The target is ribosomal silencing factor RsfS from Clostridiaceae, a bacterial protein whose family keeps the two ribosomal subunits from joining. The site is a largely hydrophobic surface of strands and neighbouring helices and loops, with a few polar and acidic residues.

Target sequence: MIGETKNMAIEIGKIADAKKGQDIVILDIRQISSFADYFVIASGTSTRHVKAIADEIEDQMKDKGFELNHKEGYDSGTWILMDYNTVIVHIFIEEQRSFYSIERVWRDATQLGIDI

Starting nanobody sequence: EVQLVESGGGLVQAGGSLRLFCAASGFTNRFYTASWLRQAPGKRREWVALINYLSITDYADSVKDRFTISRDNAKNTVSLQMNSLKPEDTAIYFCARVDATEDPYDEDNYPYWGQGTQVTVSS

In silico complex, binder last:
């Protein structure tokens, strides 16, 4: 399961990158939180772009057999949260990402070195 | 039925401490921001502190370094530790909850509110 979850986080990051998501970060939070295993964080340049990234992730992950448990923020598109249970995806317009400073709070988390 | 219930309010002398609790029941979404707000007599309600589902916190300048918000997901409670209390902190304190992806600084976004607990700080 751990290897599968890590691979899922990496795959989501690659999908976001292919949709031109910006500043993509994958955080291993297993050592600092029991909430989830990994965060995948990306930025879009507009609400439409954020929605497009989310749509592509959901479509491709569904084709790979991974079900989305919860999605919120889609209608506004300023911050979309996608819950894959052990992997949580955050897609922001850039202004919202700076506001919440997720990377700042999780600075002690292990950031995966991903060739994307 | 979803419900938020505040407790822990009361009368305390200036310089003292209180801990408020907000117990939640009936909620199923784990992705939320919880806030404490307060309203003094004759004043508008003001935001005090928030904690999101990632345990990221923020505080109003007037309470920074004196108040600490925390959450206990296992007990489904949010608390506010209030230290070095001043008479200016006298107010009804409300807890409120909003979905994680909504702007937590806009109180109009909060669909769920407790009924409030009175904190009175005497000199």
């Amino acid at each position: 399961m751990i290897g599968e979850t890590k691979n899922m986080a990496i795959e989501i990051g690659k999908i976001a990158d292919a949709k031109k998501g910006q500043d993509i970060v994958i955080l291993d939070i297993r050592q600092i939180s029991s909430f989830a295993d990994y965060f995948v964080i990306a930025s879009g340049t507009s609400t439409r772009h954020v929605k497009a990234i989310a749509d592509e992730i959901e479509d491709q992950m569904k084709d790979k057999g991974f079900e989305l448990n919860h999605k919120e923020g889609y209608d506004s598109g300023t911050w979309i949260l996608m819950d894959y249970n052990t992997v949580i995806v955050h897609i922001f317009i850039e202004e919202q990402r700076s506001f919440y400073s997720i990377e700042r709070v999780w600075r002690d988390a292990t950031q995966l070195g991903i060739d994307i | 039925e979803v419900q938020l219930v505040e407790s822990g309010g009361g009368l305390v002398q200036a310089g003292g401490s209180l801990r408020l609790f907000c117990a939640a029941s009936g909620f199923t979404n784990r992705f939320y921001t919880a806030s404490w707000l307060r309203q003094a007599p004759g004043k508008r309600r003001e935001w005090v502190a928030l904690i999101n589902y990632l345990s990221i916190t923020d505080y109003a300048d007037s309470v920074k370094d004196r108040f600490t918000i925390s959450r206990d997901n296992a007990k489904n409670t949010v608390s506010l530790q209030m230290n070095s209390l001043k008479p200016e902190d006298t107010a009804i304190y409300f807890c409120a909850r909003v979905d994680a992806t909504e702007d937590p600084y806009d109180e109009d976004n909060y669909p769920y509110w407790g009924q409030g607990t009175q904190v009175t700080v005497s000199s």

Residues are numbered sequentially along each chain, without an antibody numbering scheme. Every structure and outcome here comes from computational prediction, not measurement.

All three of the nanobody's binding loops meet the target at the start. In CDR1, Arg30 forms a salt bridge with target Asp83, and Phe31 lies against a patch around target Leu81. In CDR2, Tyr53 hydrogen bonds to target His90, while Leu54 and Ile56 reach helical residues. In CDR3, Ala100 and Thr101 hydrogen bond to target Glu72, and Tyr105 rests on target Phe99.

## Design 1: positions 29 and 101

With the swaps N29Q and T101V, the modelled interface deteriorates, and the starting design stays. Binder Asn29 and Thr101 both hydrogen bond to target Glu72. Glutamine is longer and valine lacks threonine's hydroxyl, so either could disturb those bonds, but the variant cannot be placed reliably enough to tell.

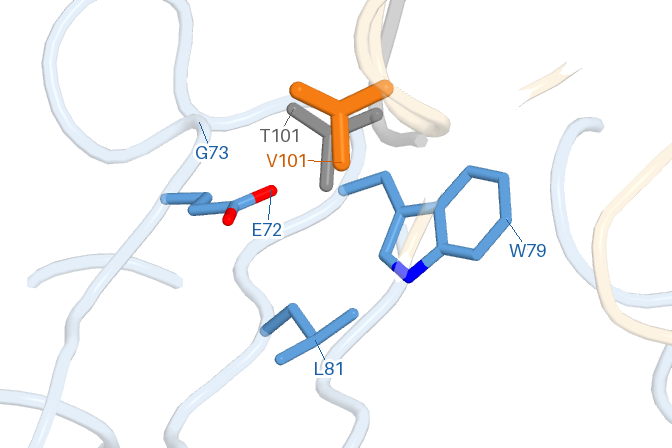
T101V beside target Glu72, Gly73 and Trp79, with the old side chain gray, the new one orange and target residues blue, as in all close-ups. These views use one predicted model apiece and draw its polar contacts as dashes; a bond that most other predictions lack is treated as absent in the text.

## Design 2: positions 30 and 100

Combining R30I and A100M has a strongly negative predicted effect. No dependable binding geometry emerges. Isoleucine cannot reproduce arginine's salt bridge to target Asp83, and methionine adds bulk where the binder's backbone bonds to target Glu72. Either swap might be responsible.

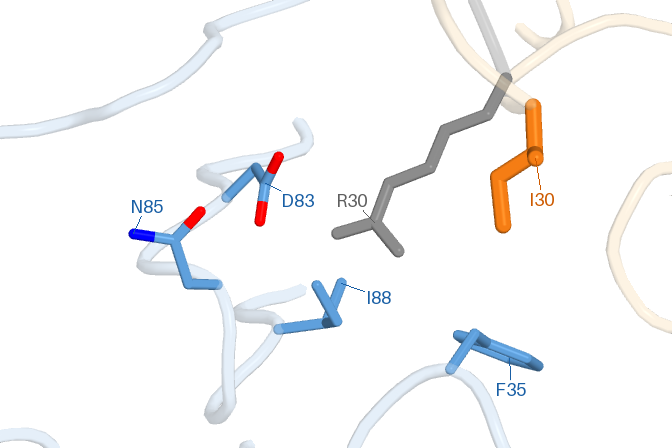
R30I beside target Phe35, Asp83 and Asn85.

## Design 3: positions 54, 56 and 58

CDR2 receives L54W, I56F and D58E, and the modelled interface improves. Binder Trp54 keeps leucine's contacts with target Phe39, Ile102 and Trp106, adds Trp79, His90, Tyr100 and Val105, and bonds through its backbone to Trp106. Binder Phe56 keeps target Val105 and adds Tyr100, while position 58 makes no lasting contact before or after.

The larger rings probably fill this hydrophobic surface better, though this design alone cannot divide the credit. All three swaps carry forward into the best design so far.

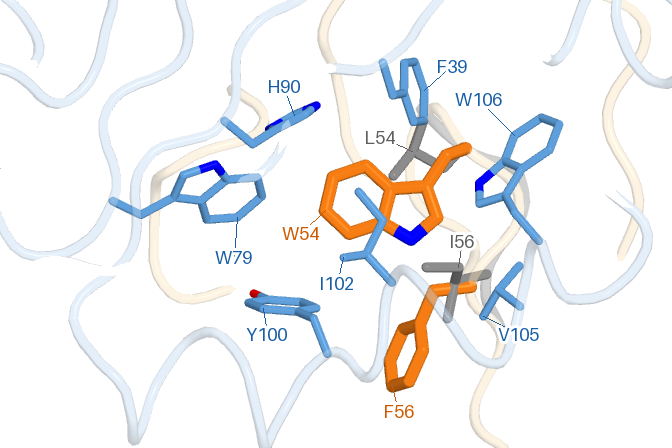
L54W and I56F among target Phe39, Trp79, Tyr100, Val105 and Trp106.

## Design 4: positions 53, 55 and 101

Y53F, S55R and T101V together make the modelled interface deteriorate sharply. The new contacts are uncertain. Two swaps remove the hydroxyls available to target His90 and Glu72, and the third puts a large, charged side chain where serine has no regular contact. Their effects cannot be separated.

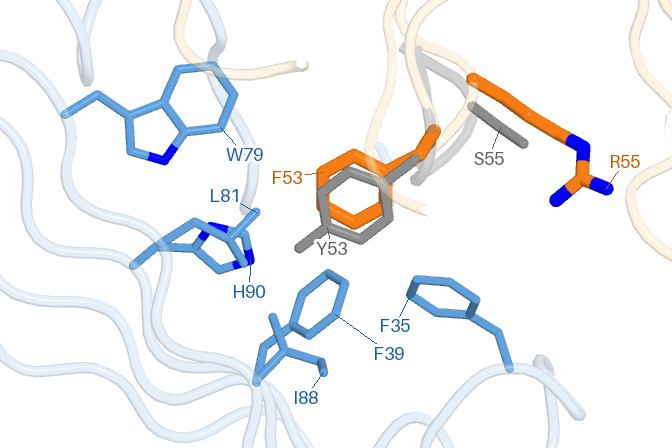
Y53F and S55R with target Phe35, Phe39, Leu81 and His90.

## Design 5: positions 31 and 104

For F31E with P104F, the predicted effect is strongly negative. Binder Phe31 sits against target Phe35, His70, Leu81, Asp83 and Ile88, whereas binder Pro104 only grazes target Tyr100. Glutamate would bring a negative charge into a greasy patch beside an aspartate. That is a plausible cost, but the variant has no trustworthy placement, and P104F may contribute.

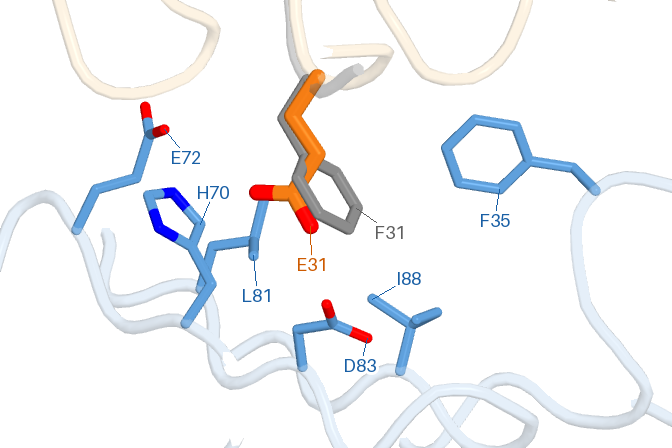
F31E, laid onto the earlier design's pose, with target Phe35, His70, Leu81, Asp83 and Ile88.

## Design 6: position 105

The single CDR3 swap Y105F improves the modelled interface. Both rings rest on target Phe99, which binder Phe56 now reaches too. Removing the hydroxyl may let these aromatic groups settle together more comfortably. Phe105 joins the best design so far.

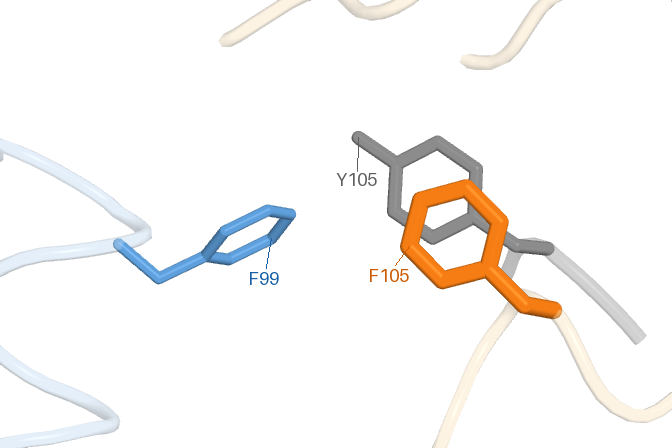
Y105F beside target Phe99.

## Design 7: positions 58 and 98

E58D restores the starting aspartate, V98A shortens a CDR3 side chain, and the predicted effect is positive. Either acid at binder position 58 only brushes target Phe99, and neither residue at 98 contacts the target consistently. The contacts do not explain the gain. Both swaps are kept in the best design so far.

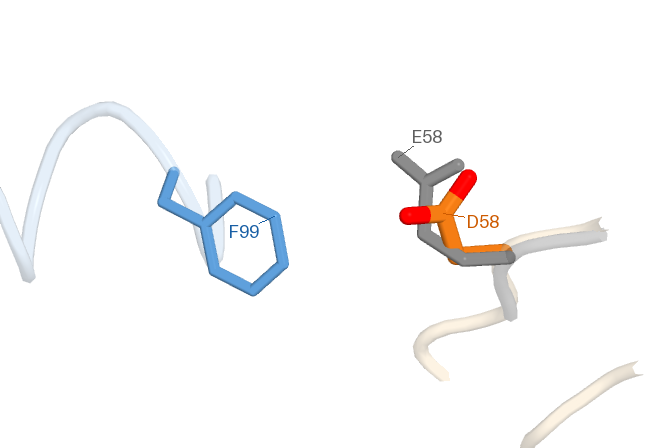
E58D near target Phe99.

## Design 8: positions 52 and 53

The modelled interface deteriorates greatly with N52E and Y53R. Binder Tyr53 lies against target Phe35, Phe39 and Leu81 and hydrogen bonds to His90, while binder Asn52 skims target Trp79 and Tyr100. Two charges would probably be hard to accommodate on this surface, although the variant's position is too uncertain to show its contacts.

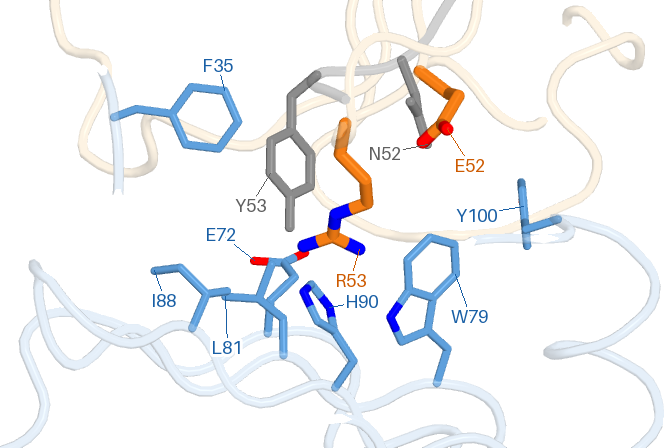
Y53R and N52E with target Phe35, Trp79, Leu81, His90 and Tyr100.

## Design 9: position 56

F56N alone has a strongly negative predicted effect. Phenylalanine presses against target Phe99 and Tyr100, whereas asparagine makes only glancing contact with Tyr100, Ser101 and Arg104. Binder Thr101 also loses its bond to the backbone of target Gly73. A small amide seems a poor substitute for a ring among these aromatic residues.

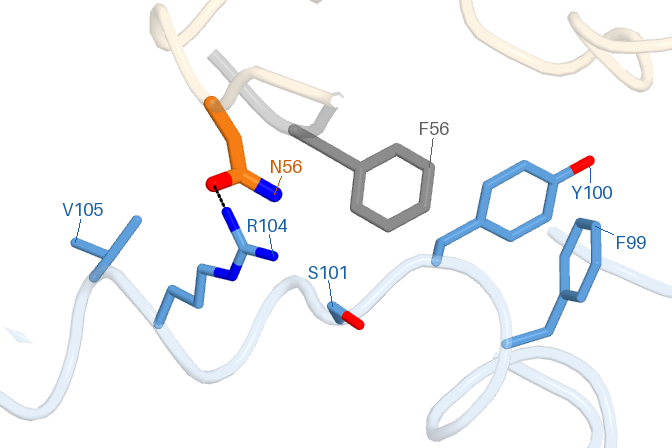
F56N near target Phe99, Tyr100, Ser101 and Arg104.

## Design 10: positions 56 and 99

After F56Y and D99S, the modelled interface deteriorates markedly. Binder Tyr56 still contacts target Phe99 and Tyr100, and Ser99 removes a negative charge close to target Glu72, which it now just brushes. These changes look harmless or even helpful, so the contacts leave the result unexplained, and neither swap can be singled out.

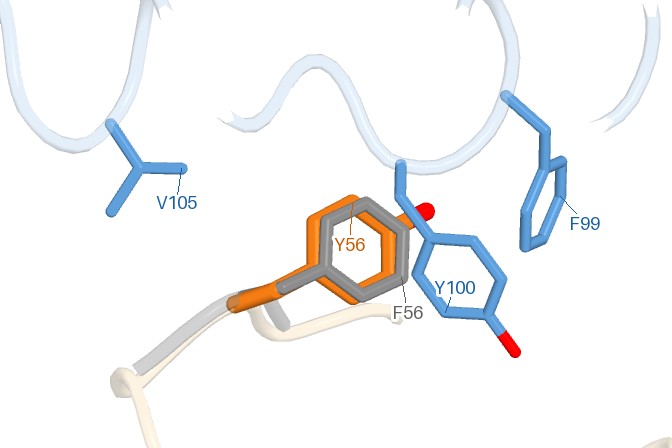
F56Y beside target Phe99, Tyr100 and Val105.

## Design 11: positions 54, 55 and 56

W54L, S55N and F56I give a strongly negative predicted effect. Binder Leu54 contacts target Phe35, Phe39 and Trp106, a smaller patch than tryptophan covers. Binder Ile56 shifts from target Phe99 and Tyr100 to Val105 and Trp106, and Asn55 loses serine's faint touch on target Val105. Binder Phe105 also leaves target Phe99, suggesting that the aromatic contacts support one another.

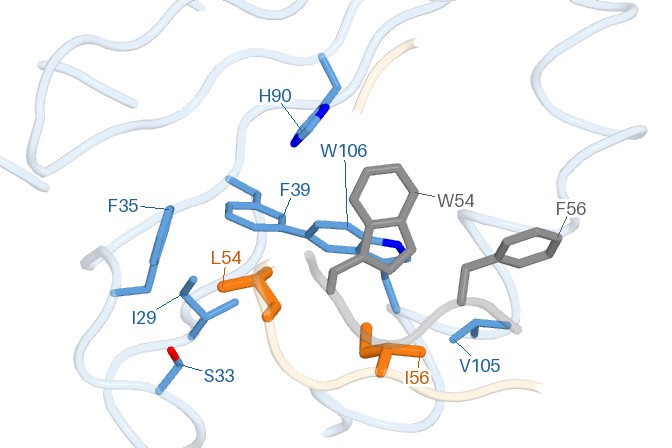
W54L and F56I with target Phe35, Phe39, Val105 and Trp106.

## Design 12: position 30

With R30F, the predicted effect is negative. Phenylalanine keeps the packing against target Phe35 but loses the salt bridge to Asp83 and the hydrogen bonds to the backbones of Phe35 and Asn85. Nearby, binder Asn29 lets go of target Glu72, and binder Phe31 of target Phe35. Packing alone apparently cannot replace arginine's polar contacts.

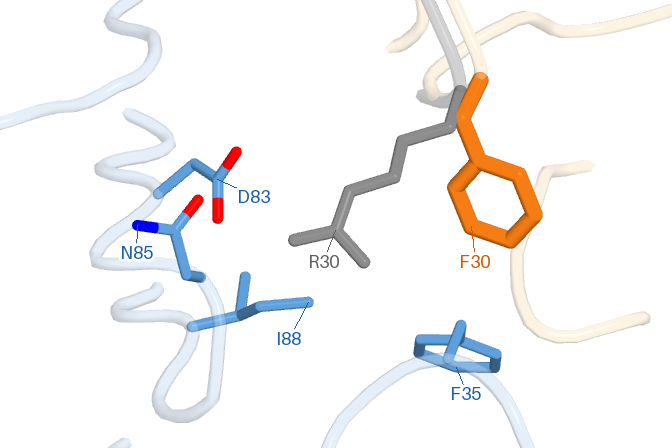
R30F beside target Phe35, Asp83 and Asn85.

## Design 13: positions 54, 99 and 101

When W54L, D99H and T101I are combined, the modelled interface deteriorates severely. Binder Leu54 no longer reaches target His90, Tyr100 or Val105. Binder Ile101 gains target Leu81 but forfeits the hydrogen bonds to Glu72 and Gly73. Binder His99 removes an acid near target Glu72 and hardly touches it. Any electrostatic relief seems outweighed, though the swaps are not separated here.

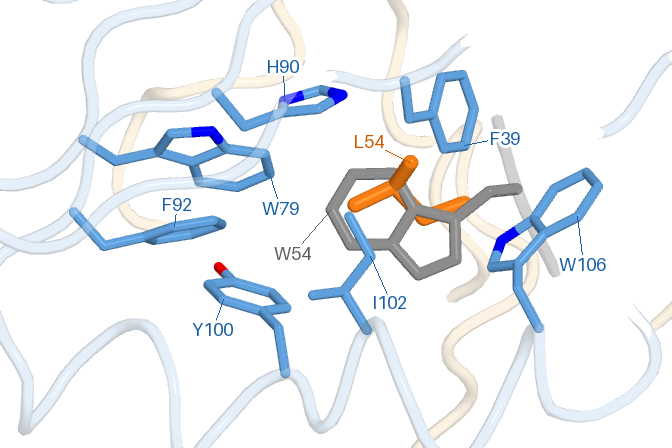
W54L among target Phe39, Trp79, His90, Ile102 and Trp106.

## Design 14: position 54

W54L is now made alone, and its predicted effect is strongly negative. Leucine retains target Phe39, Trp79 and Ile102 and bonds through its backbone to Trp106, but gives up packing against His90, Tyr100, Val105 and Trp106. Binder Asn29 also loses its bond to target Glu72. This isolates the value of binder Trp54, whose broad ring probably helps by bridging the target's strands and helical residues.

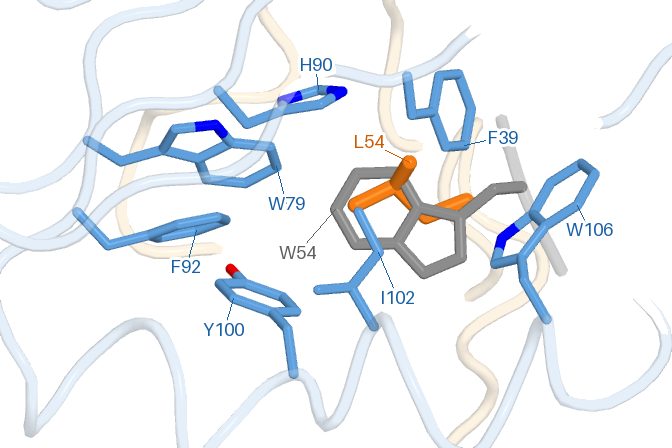
W54L with target Phe39, Trp79, His90, Tyr100 and Trp106.

## Design 15: positions 30 and 56

R30K and F56L cause the modelled interface to deteriorate steeply. Despite keeping the positive charge, binder Lys30 loses arginine's salt bridge and hydrogen bonds and only grazes target Phe35. Binder Leu56 holds target Tyr100 but trades Phe99 for Val105. Preserving charge or hydrophobicity appears insufficient at one or both positions.

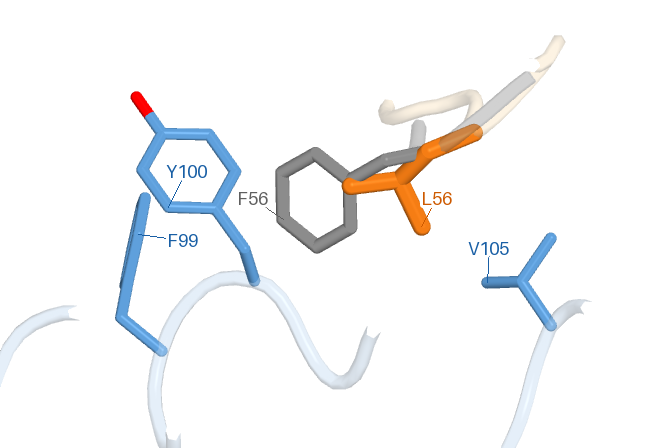
F56L beside target Phe99, Tyr100 and Val105.

## Design 16: position 101

For T101M, the predicted effect is strongly negative. Methionine lies against target Glu72, Trp79 and Leu81 but makes none of threonine's hydrogen bonds to Glu72 and Gly73. Binder Ala100 loses its backbone bond to target Glu72 as well, and a regained bond from binder Trp54 to target Trp106 does not compensate. Threonine's small size and hydroxyl probably hold CDR3 in place.

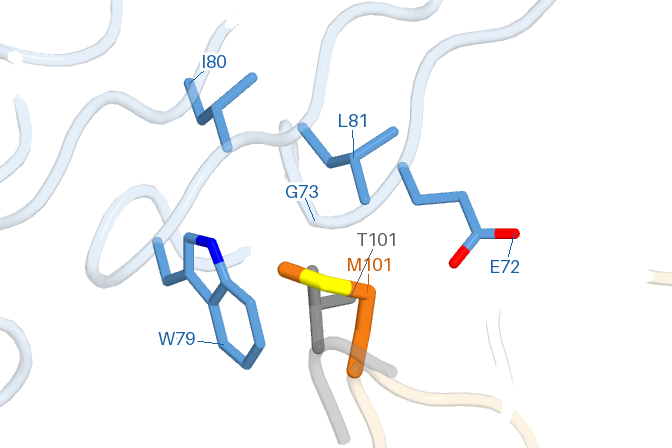
T101M beside target Glu72, Gly73, Trp79 and Leu81.

## Design 17: positions 52, 53 and 101

With N52V, Y53F and T101V, the modelled interface deteriorates greatly. Each swap removes a polar group while roughly preserving size. Binder Asn52 has only light contacts, but Tyr53 and Thr101 hydrogen bond to target His90 and Glu72 respectively. Losing those bonds is a reasonable explanation, though no reliable arrangement emerges to support it.

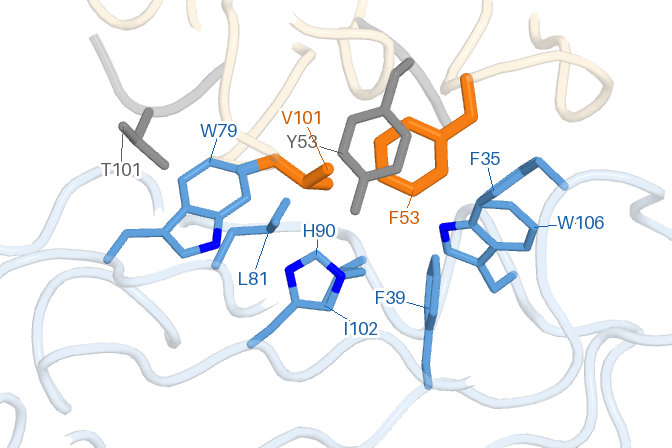
Y53F and T101V with target Phe35, Trp79, Leu81 and His90.

## What this target wants

The overall best is design 7, carrying L54W, I56F, V98A and Y105F relative to the start. Its modelled interface is greatly improved and is predicted with confidence.

Final nanobody sequence: EVQLVESGGGLVQAGGSLRLFCAASGFTNRFYTASWLRQAPGKRREWVALINYWSFTDYADSVKDRFTISRDNAKNTVSLQMNSLKPEDTAIYFCARADATEDPFDEDNYPYWGQGTQVTVSS

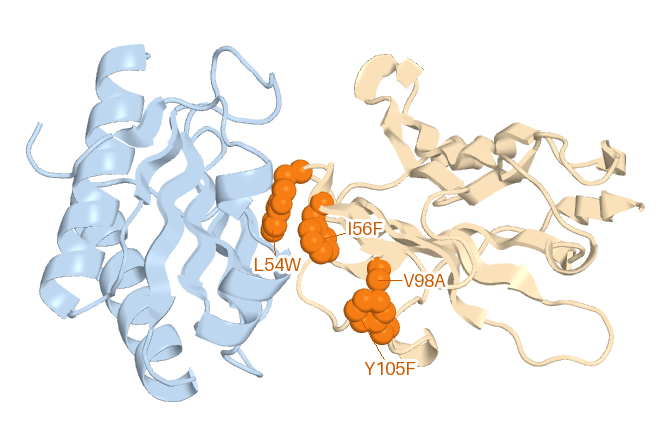
The whole final complex, with the target pale blue, the binder pale orange and side chains that differ from the start as orange spheres.

The predictions favor aromatic side chains over the hydrophobic surface: tryptophan at binder position 54, reaching from target Phe39 and Trp79 to Tyr100 and Trp106, and phenylalanines at 56 and 105 around target Phe99. They also favor specific polar partners, with binder Arg30 for target Asp83 and nearby backbone, and binder Thr101 for target Glu72 and Gly73. Binder Phe31 and Tyr53 look worth keeping for their extensive contacts, although they are changed only alongside other residues. Binder Asp58 and Ala98 are favored as a pair, for no evident reason.

The predictions argue against shrinking the side chains at binder positions 54 and 56, trading the hydrogen bonds at 30 and 101 for hydrophobic bulk and, less certainly, placing charges at 31 or 53.